Shaping a minibinder against B1L550

The surface this binder comes to cover on its target, the protein with UniProt accession B1L550, is a patch of helices bordered by loops and a stretch of strand. It is rich in glutamate, with a few leucines and isoleucines among the charges.

The target sequence is: MRLPEELLERARDIHSEAPSHRIKLDRVGSFGLKVPVEFKGFLLLAEADVWVSLPEGRRGVDLSRQVEAIYELSNPPKDPFSLCREAAISLLEKLNYADSSGVSIRFDAPLQDGESLKYYGVEISSIASDEIINKIRVEILGMTACPCTAELIRAYKSSEIAATHTQRSLGILEVSTKAEHPDPDKLASIIERAMSSPLRTYTKRPDEGGLVIRSLSNARLAEDVVREMIHLFLEEFGHLPEDTHILAAVRSMESVHMHDIYAERSFSLDEIRKEISSH

The 94-residue minibinder starts as: GEIRVTVEIEKDGKRIRFEYTFTSPEELEKILKEIERIIRRKGADRVRITVEASSEEEAERLADELRELAERLGYDEIEVTREGNRFTVEAERE

In silico complex, binder last:
Amino acid sequence: MRLPEELLERARDIHSEAPSHRIKLDRVGSFGLKVPVEFKGFLLLAEADVWVSLPEGRRGVDLSRQVEAIYELSNPPKDPFSLCREAAISLLEKLNYADSSGVSIRFDAPLQDGESLKYYGVEISSIASDEIINKIRVEILGMTACPCTAELIRAYKSSEIAATHTQRSLGILEVSTKAEHPDPDKLASIIERAMSSPLRTYTKRPDEGGLVIRSLSNARLAEDVVREMIHLFLEEFGHLPEDTHILAAVRSMESVHMHDIYAERSFSLDEIRKEISSH
Amino acid sequence: GEIRVTVEIEKDGKRIRFEYTFTSPEELEKILKEIERIIRRKGADRVRITVEASSEEEAERLADELRELAERLGYDEIEVTREGNRFTVEAERE
């Protein structure tokens, strides 16, 4: 059923009124929208959040216009990074009372793994005001091998047994920058190279044996995985603006414990360069 | 209104503190049962419960309920102090 449009002339415009309490809001939005994106030749279903700031003098946000802004730009499907930035700008244009807008887009990115695919988590965002700040978070699983147990077992059977516990570990890189979003495949590669070995969708026995040997040869503490991620990040992305902010983290699902281990470092490029050069 | 409950339990000189915030009577009953289970399981020497109620009438009702709770838990020294909407129940045993 569609109501008569003539009612718009008789109804109050609630959104444009002043509120009883003149308090600005930082984020008012529509969250959990499903949008199609095209990523490196794949058509993916992504999840998006859109939002704007709301000044103290305006009672509400025109929420249908928020949804319209991103859906107009998502058909036909296009690159999620372009969609994210363009939608953030469009929100400020369509909702001109806002001082800032934001768009986030989440999807599982495909990565070639032999004859199969594996997937890693990507969340991108763009926050628009006088400038645009772009953020990307990449999460990918890898394998870690404990160096402490490896050394103990070596001491016990110095000539015959190389062994230690291995587990899945979740590596995280998050980058906030005024530059364009870094390539998520490069961030995922940095995380995987910092781990003891990558995970595979499946393996045959000879390949599985090789994977295990690789992990034992690259046994690393969770702390050292984070340090290696930072080192590799600086090699690949050291050209980004100096005020670029990074979070590098690992959550290791330790196979011999009932709990996880976590390590994390947040820094700006300027900060970390000064820290490294002082040694 | 919002109600805030702070619970402090002491056993063998070691203290544990936790808080609850809720707005409905249904939440209150669940929270009181949870507090009772925690205190009974720990076997606490001393318990201190501080409540910031939303009204004086509500504070009176809650203070009575918490006194009854302390009695059910077997505490023999129970003191209730009240300042407007805020009250504290302190319970102790040997």

Every structure and binding outcome here is predicted by computation, and none has been measured. The starting design has no reliably placed position on the target. Each mutant is made from the best design so far, the working design, and compared with it.

What happens with R17K in the binder's second strand and I31A in its first helix? The pair is predicted to be advantageous and is carried forward. The binder still cannot be placed with confidence, so no contacts explain the gain.

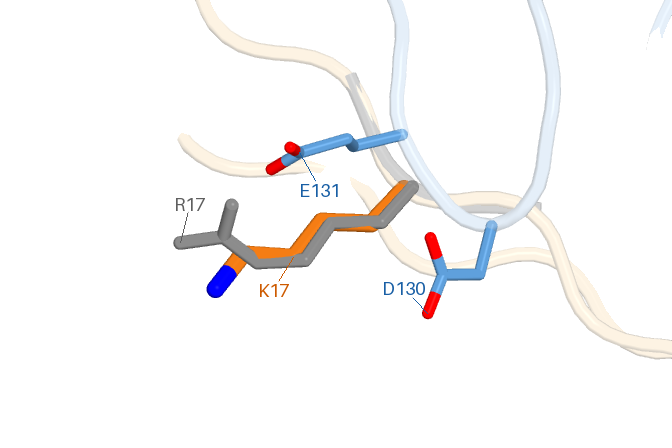
R17K near target D130 and E131, with the old binder overlaid on the new pose, the old side chain in gray, the new in orange and target residues in blue. The close-ups each come from a single predicted structure, whose polar contacts are dashed; only those that persist from model to model count as bonds in the text.

How does the reversal K17R fare alongside K42A in the helix? It is computed to be favorable, and this mutant becomes the working design. A well-defined complex appears, in which binder R17 forms backbone-to-backbone hydrogen bonds with target D130 and I132, much as neighboring strands do in a sheet. Binder A42 only grazes target E93. Lysine has the same backbone as arginine, so these bonds do not reveal which substitution helps.

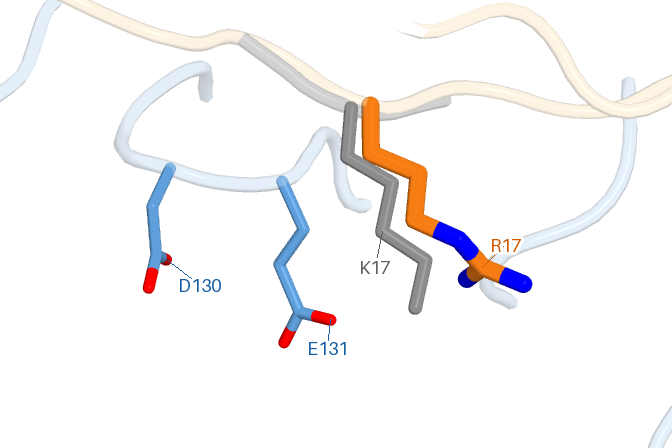
K17R beside target D130 and E131.

What about R17W and T21K, both in the second strand? They are predicted to be severely damaging and are dropped. Binder R17 had its backbone bonds, while T21 hydrogen-bonded through its backbone to target E180 and rested against target H239. The mutant has no dependable placement. A bulky tryptophan might disturb the strand pairing, but its effect cannot be separated from the lysine's.

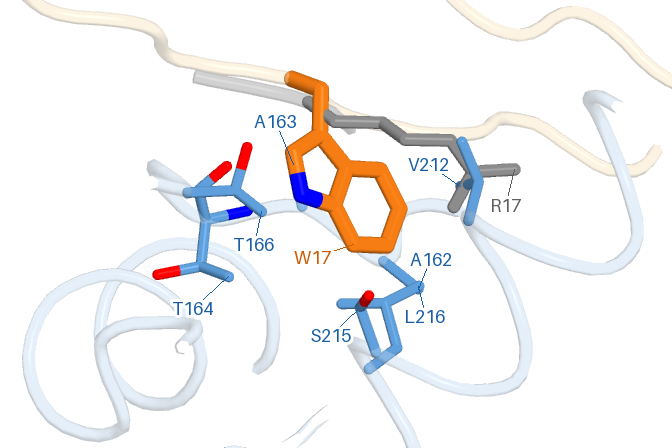
R17W, with the old binder overlaid on the new pose, near target A162, T164, V212 and L216.

And if T21R is combined with A42K? This mutant is predicted to bind more tightly and takes over. Binder R21 keeps the backbone bond to target E180, lies against target A179, H239 and P241, and hydrogen-bonds to the H239 backbone. The restored K42 leans on target E93. The reach of these longer side chains may outweigh the contacts that binder K14 and I16 lose with target L92. Binder R41 also no longer sits near the like charge of target K94.

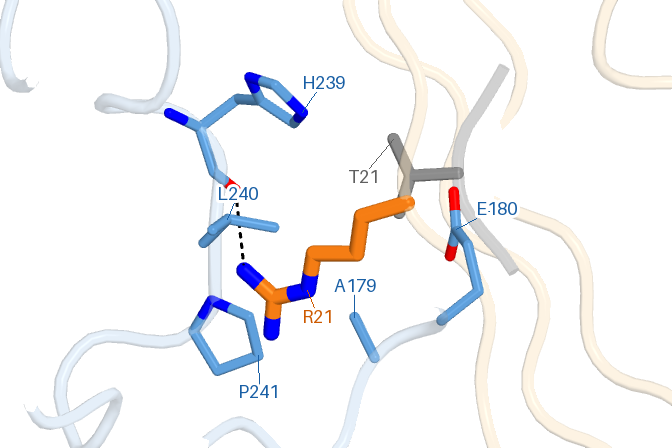
T21R among target A179, E180, H239, L240 and P241.

What does R41L do alone in the helix? The substitution is computed to be favorable and is kept. Binder R41 formed a salt bridge with target E72 and touched target L73, whereas the leucine sits against target E86. Other contacts disappear too, including that of binder F18 with target I89, so the contacts do not readily explain the improvement.

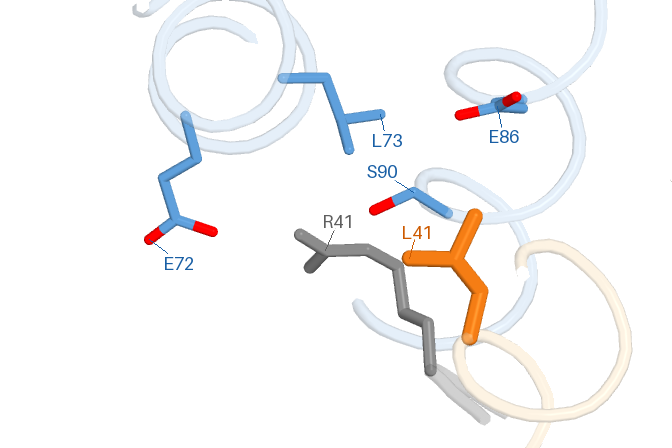
R41L with target E72, L73, E86 and S90.

How does the second strand respond to I16Y, E19M and Y20A? The combination is computed to be highly unfavorable, and the working design stands. Binder I16 had nestled against target I89 and I132, binder E19 against target K178, and binder Y20 against target E180. The complex now becomes uncertain. Crowding at position 16 or removal of the ring at 20 could be responsible.

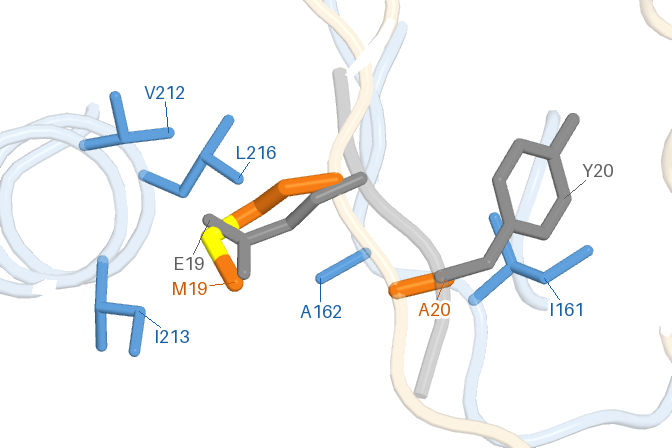
E19M and Y20A, with the old binder overlaid on the new pose, near target I161, A162, V212, I213 and L216.

What comes of pairing E19F with L41M? The mutant is predicted to bind far more weakly and is set aside. Binder E19 lay against target K178 and binder L41 against target E86, and no trustworthy arrangement replaces those contacts. Either new side chain may be a poor fit in shape.

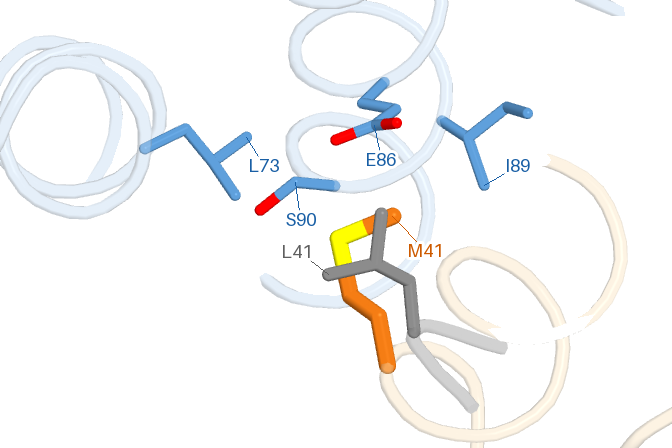
L41M with target L73, E86, I89 and S90.

Where do K14N, I16V and K42R lead? They are predicted to be very damaging, and none is retained. Before, binder K14 hydrogen-bonded to the backbone of target N96, I16 touched the two target isoleucines, and K42 made a salt bridge with target E93. Now the binder's position is unresolved. Shorter side chains at 14 and 16 may fail to reach their partners.

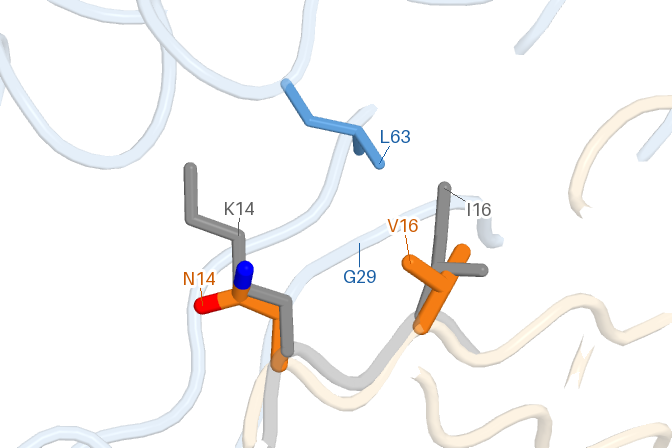
I16V and K14N, with the old binder overlaid on the new pose, near target G29 and L63.

What is the effect of E19L, L41R and K42F together? They are predicted to be slightly advantageous, and all enter the working design. Binder L19 touches target A179 as well as K178, and R41 regains target E72 and L73. Binder F42 cannot form the old salt bridge but lies against target I89 and E93, while binder K11 takes up the charge pairing with E93. Binder K14 adds hydrogen bonds to the target backbone at L92 and A98. The small gain may reflect extra nonpolar contact that still leaves these glutamates with partners.

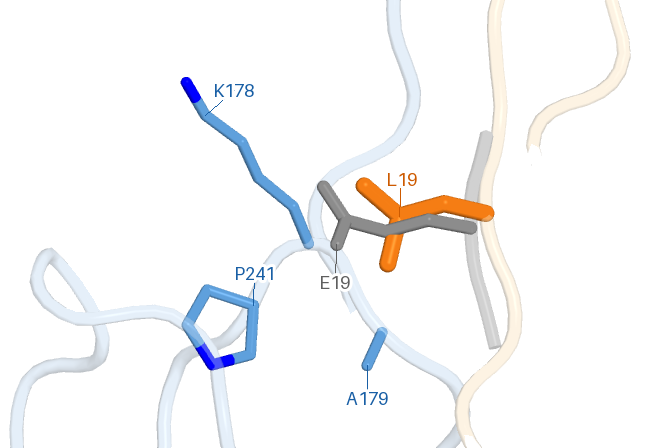
E19L beside target K178, A179 and P241.

Does D45T, in the third strand, make a difference? It is predicted to be tolerated, with essentially no change, and is not adopted. Neither side chain makes lasting contact with the target. Small gains elsewhere, such as binder R21 touching target L240, bring no clear benefit.

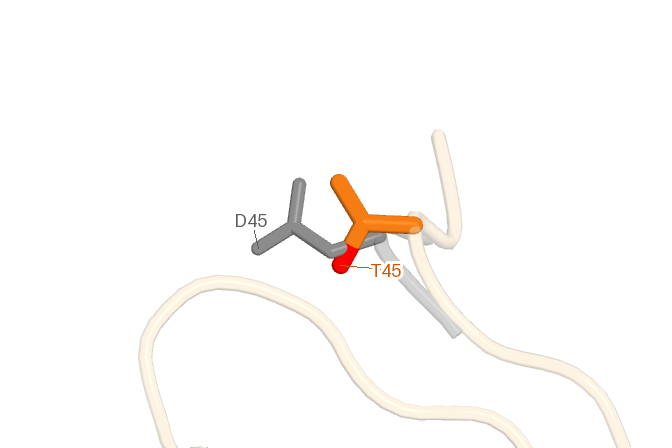
D45T, with no target residue close enough to be drawn.

What follows from F18Y, which adds one hydroxyl to the second strand? It is computed to be strongly unfavorable, so phenylalanine stays. Binder F18 rests against target I89 and I132, and with tyrosine no convincing complex forms. Here the substitution is isolated, and a likely reason is that this greasy site offers a buried hydroxyl no hydrogen-bonding partner.

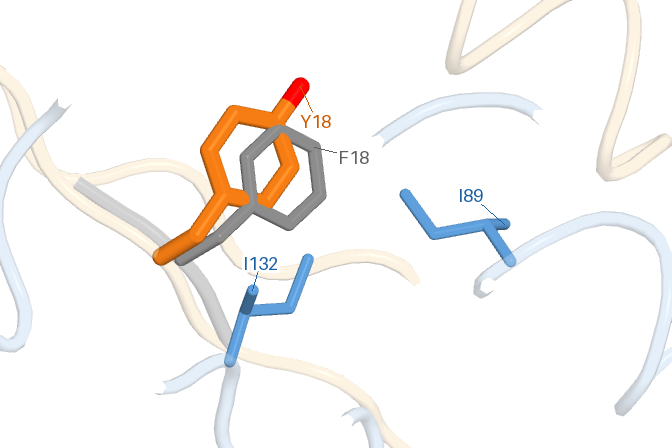
F18Y beside target I89 and I132.

How does R41L fare now, accompanied by V47I? This mutant is predicted to bind more weakly and is discarded. Binder L41 touches target L73 and E86 but gives up the salt bridge to target E72, while position 47, in the third strand, has no stable target contact either way. Binder I16 gains target I89 as F18 loses it, and binder R17 comes near the like charge of target K178. Since R41L helped earlier, either its value depends on neighbors such as F42 or V47I carries the cost.

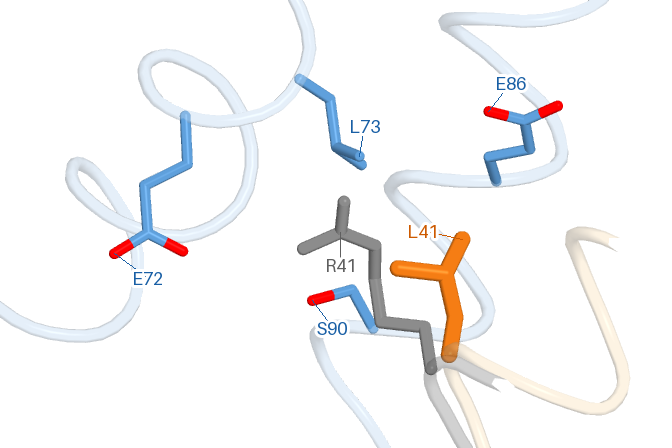
R41L among target E72, L73, E86 and S90.

What if the helix takes I38V, R41M and F42L? The set is predicted to be heavily damaging and is left behind. Binder I38 had contacted target E86 and I89, R41 target E72 and L73, and F42 target I89 and E93. The mutant cannot be reliably placed. Smaller side chains at 38 and 42 may leave target I89 poorly covered, though the methionine could also contribute.

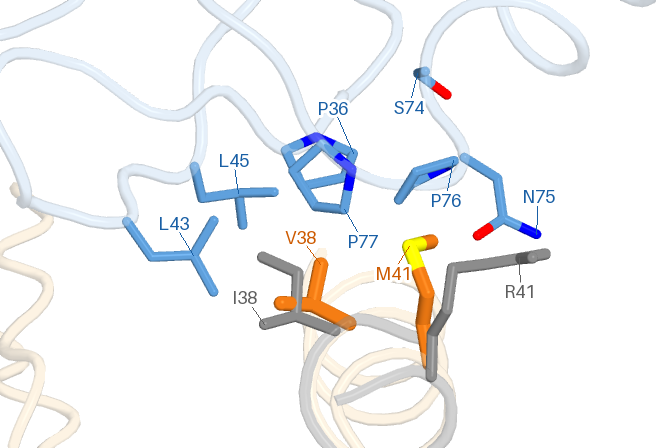
R41M and I38V, with the old binder overlaid on the new pose, near target L43, L45, S74 and P76.

What do K14R, R21V and A31I bring? They are computed to be favorable and are kept. Binder R14 hydrogen-bonds to the target backbone at N96 and A98, and lies against L92 where lysine had bonded to its backbone. Binder V21 gives up target P241 and the hydrogen bond to H239, but touches target A179 and H239 and keeps its backbone bond to E180. Valine's preference for strands may help. The restored I31 only brushes target E180, and binder E27 approaches that same negative charge. No single substitution can be credited.

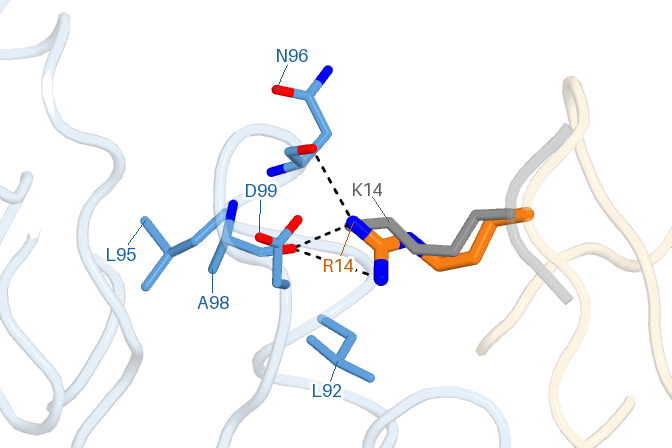
K14R with target L92, L95, N96, A98 and D99.

This last mutant is the best overall, with a confidently modelled interface, and is predicted to be far more favorable than the start. Its net substitutions are K14R, E19L, T21V and K42F.

The final sequence is: GEIRVTVEIEKDGRRIRFLYVFTSPEELEKILKEIERIIRRFGADRVRITVEASSEEEAERLADELRELAERLGYDEIEVTREGNRFTVEAERE

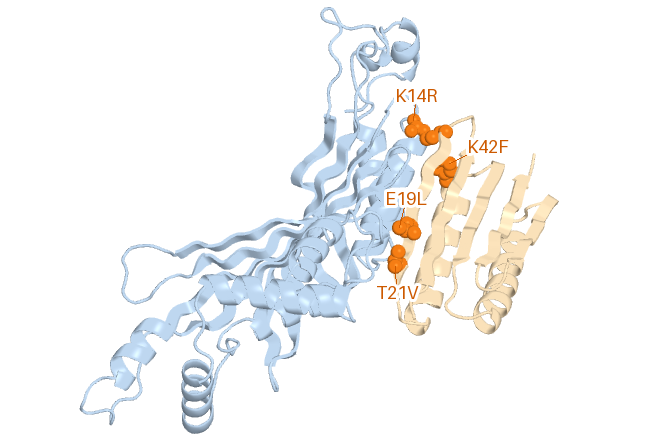
The final complex, with the target in pale blue, the binder in pale orange and side chains that differ from the start as orange spheres.

Against this target, the predictions favor a binder that presents a strand and a helix together. The strand makes backbone hydrogen bonds from position 17 to target D130 and I132, and from 19 and 21 to target E180. Its favored side chains are a long hydrogen-bond donor at 14, isoleucine at 16 and phenylalanine at 18 for the target's I89, L92 and I132, aliphatic residues at 19 and 21 near target A179, and tyrosine at 20. On the helix, I38 and F42 cover target I89. Salt bridges ring this core, joining binder K11, E34, R37 and R41 to target E93, R85, E86 and E72 respectively, although leucine at 41 is preferred in one earlier setting.

The clearest thing to avoid is a hydroxyl on the ring at 18. The predictions also disfavor mutants with tryptophan at 17, phenylalanine at 19, methionine at 41, a replacement for I16, or smaller residues at 14, 20 or 38, but those warnings all come from substitutions made in combination.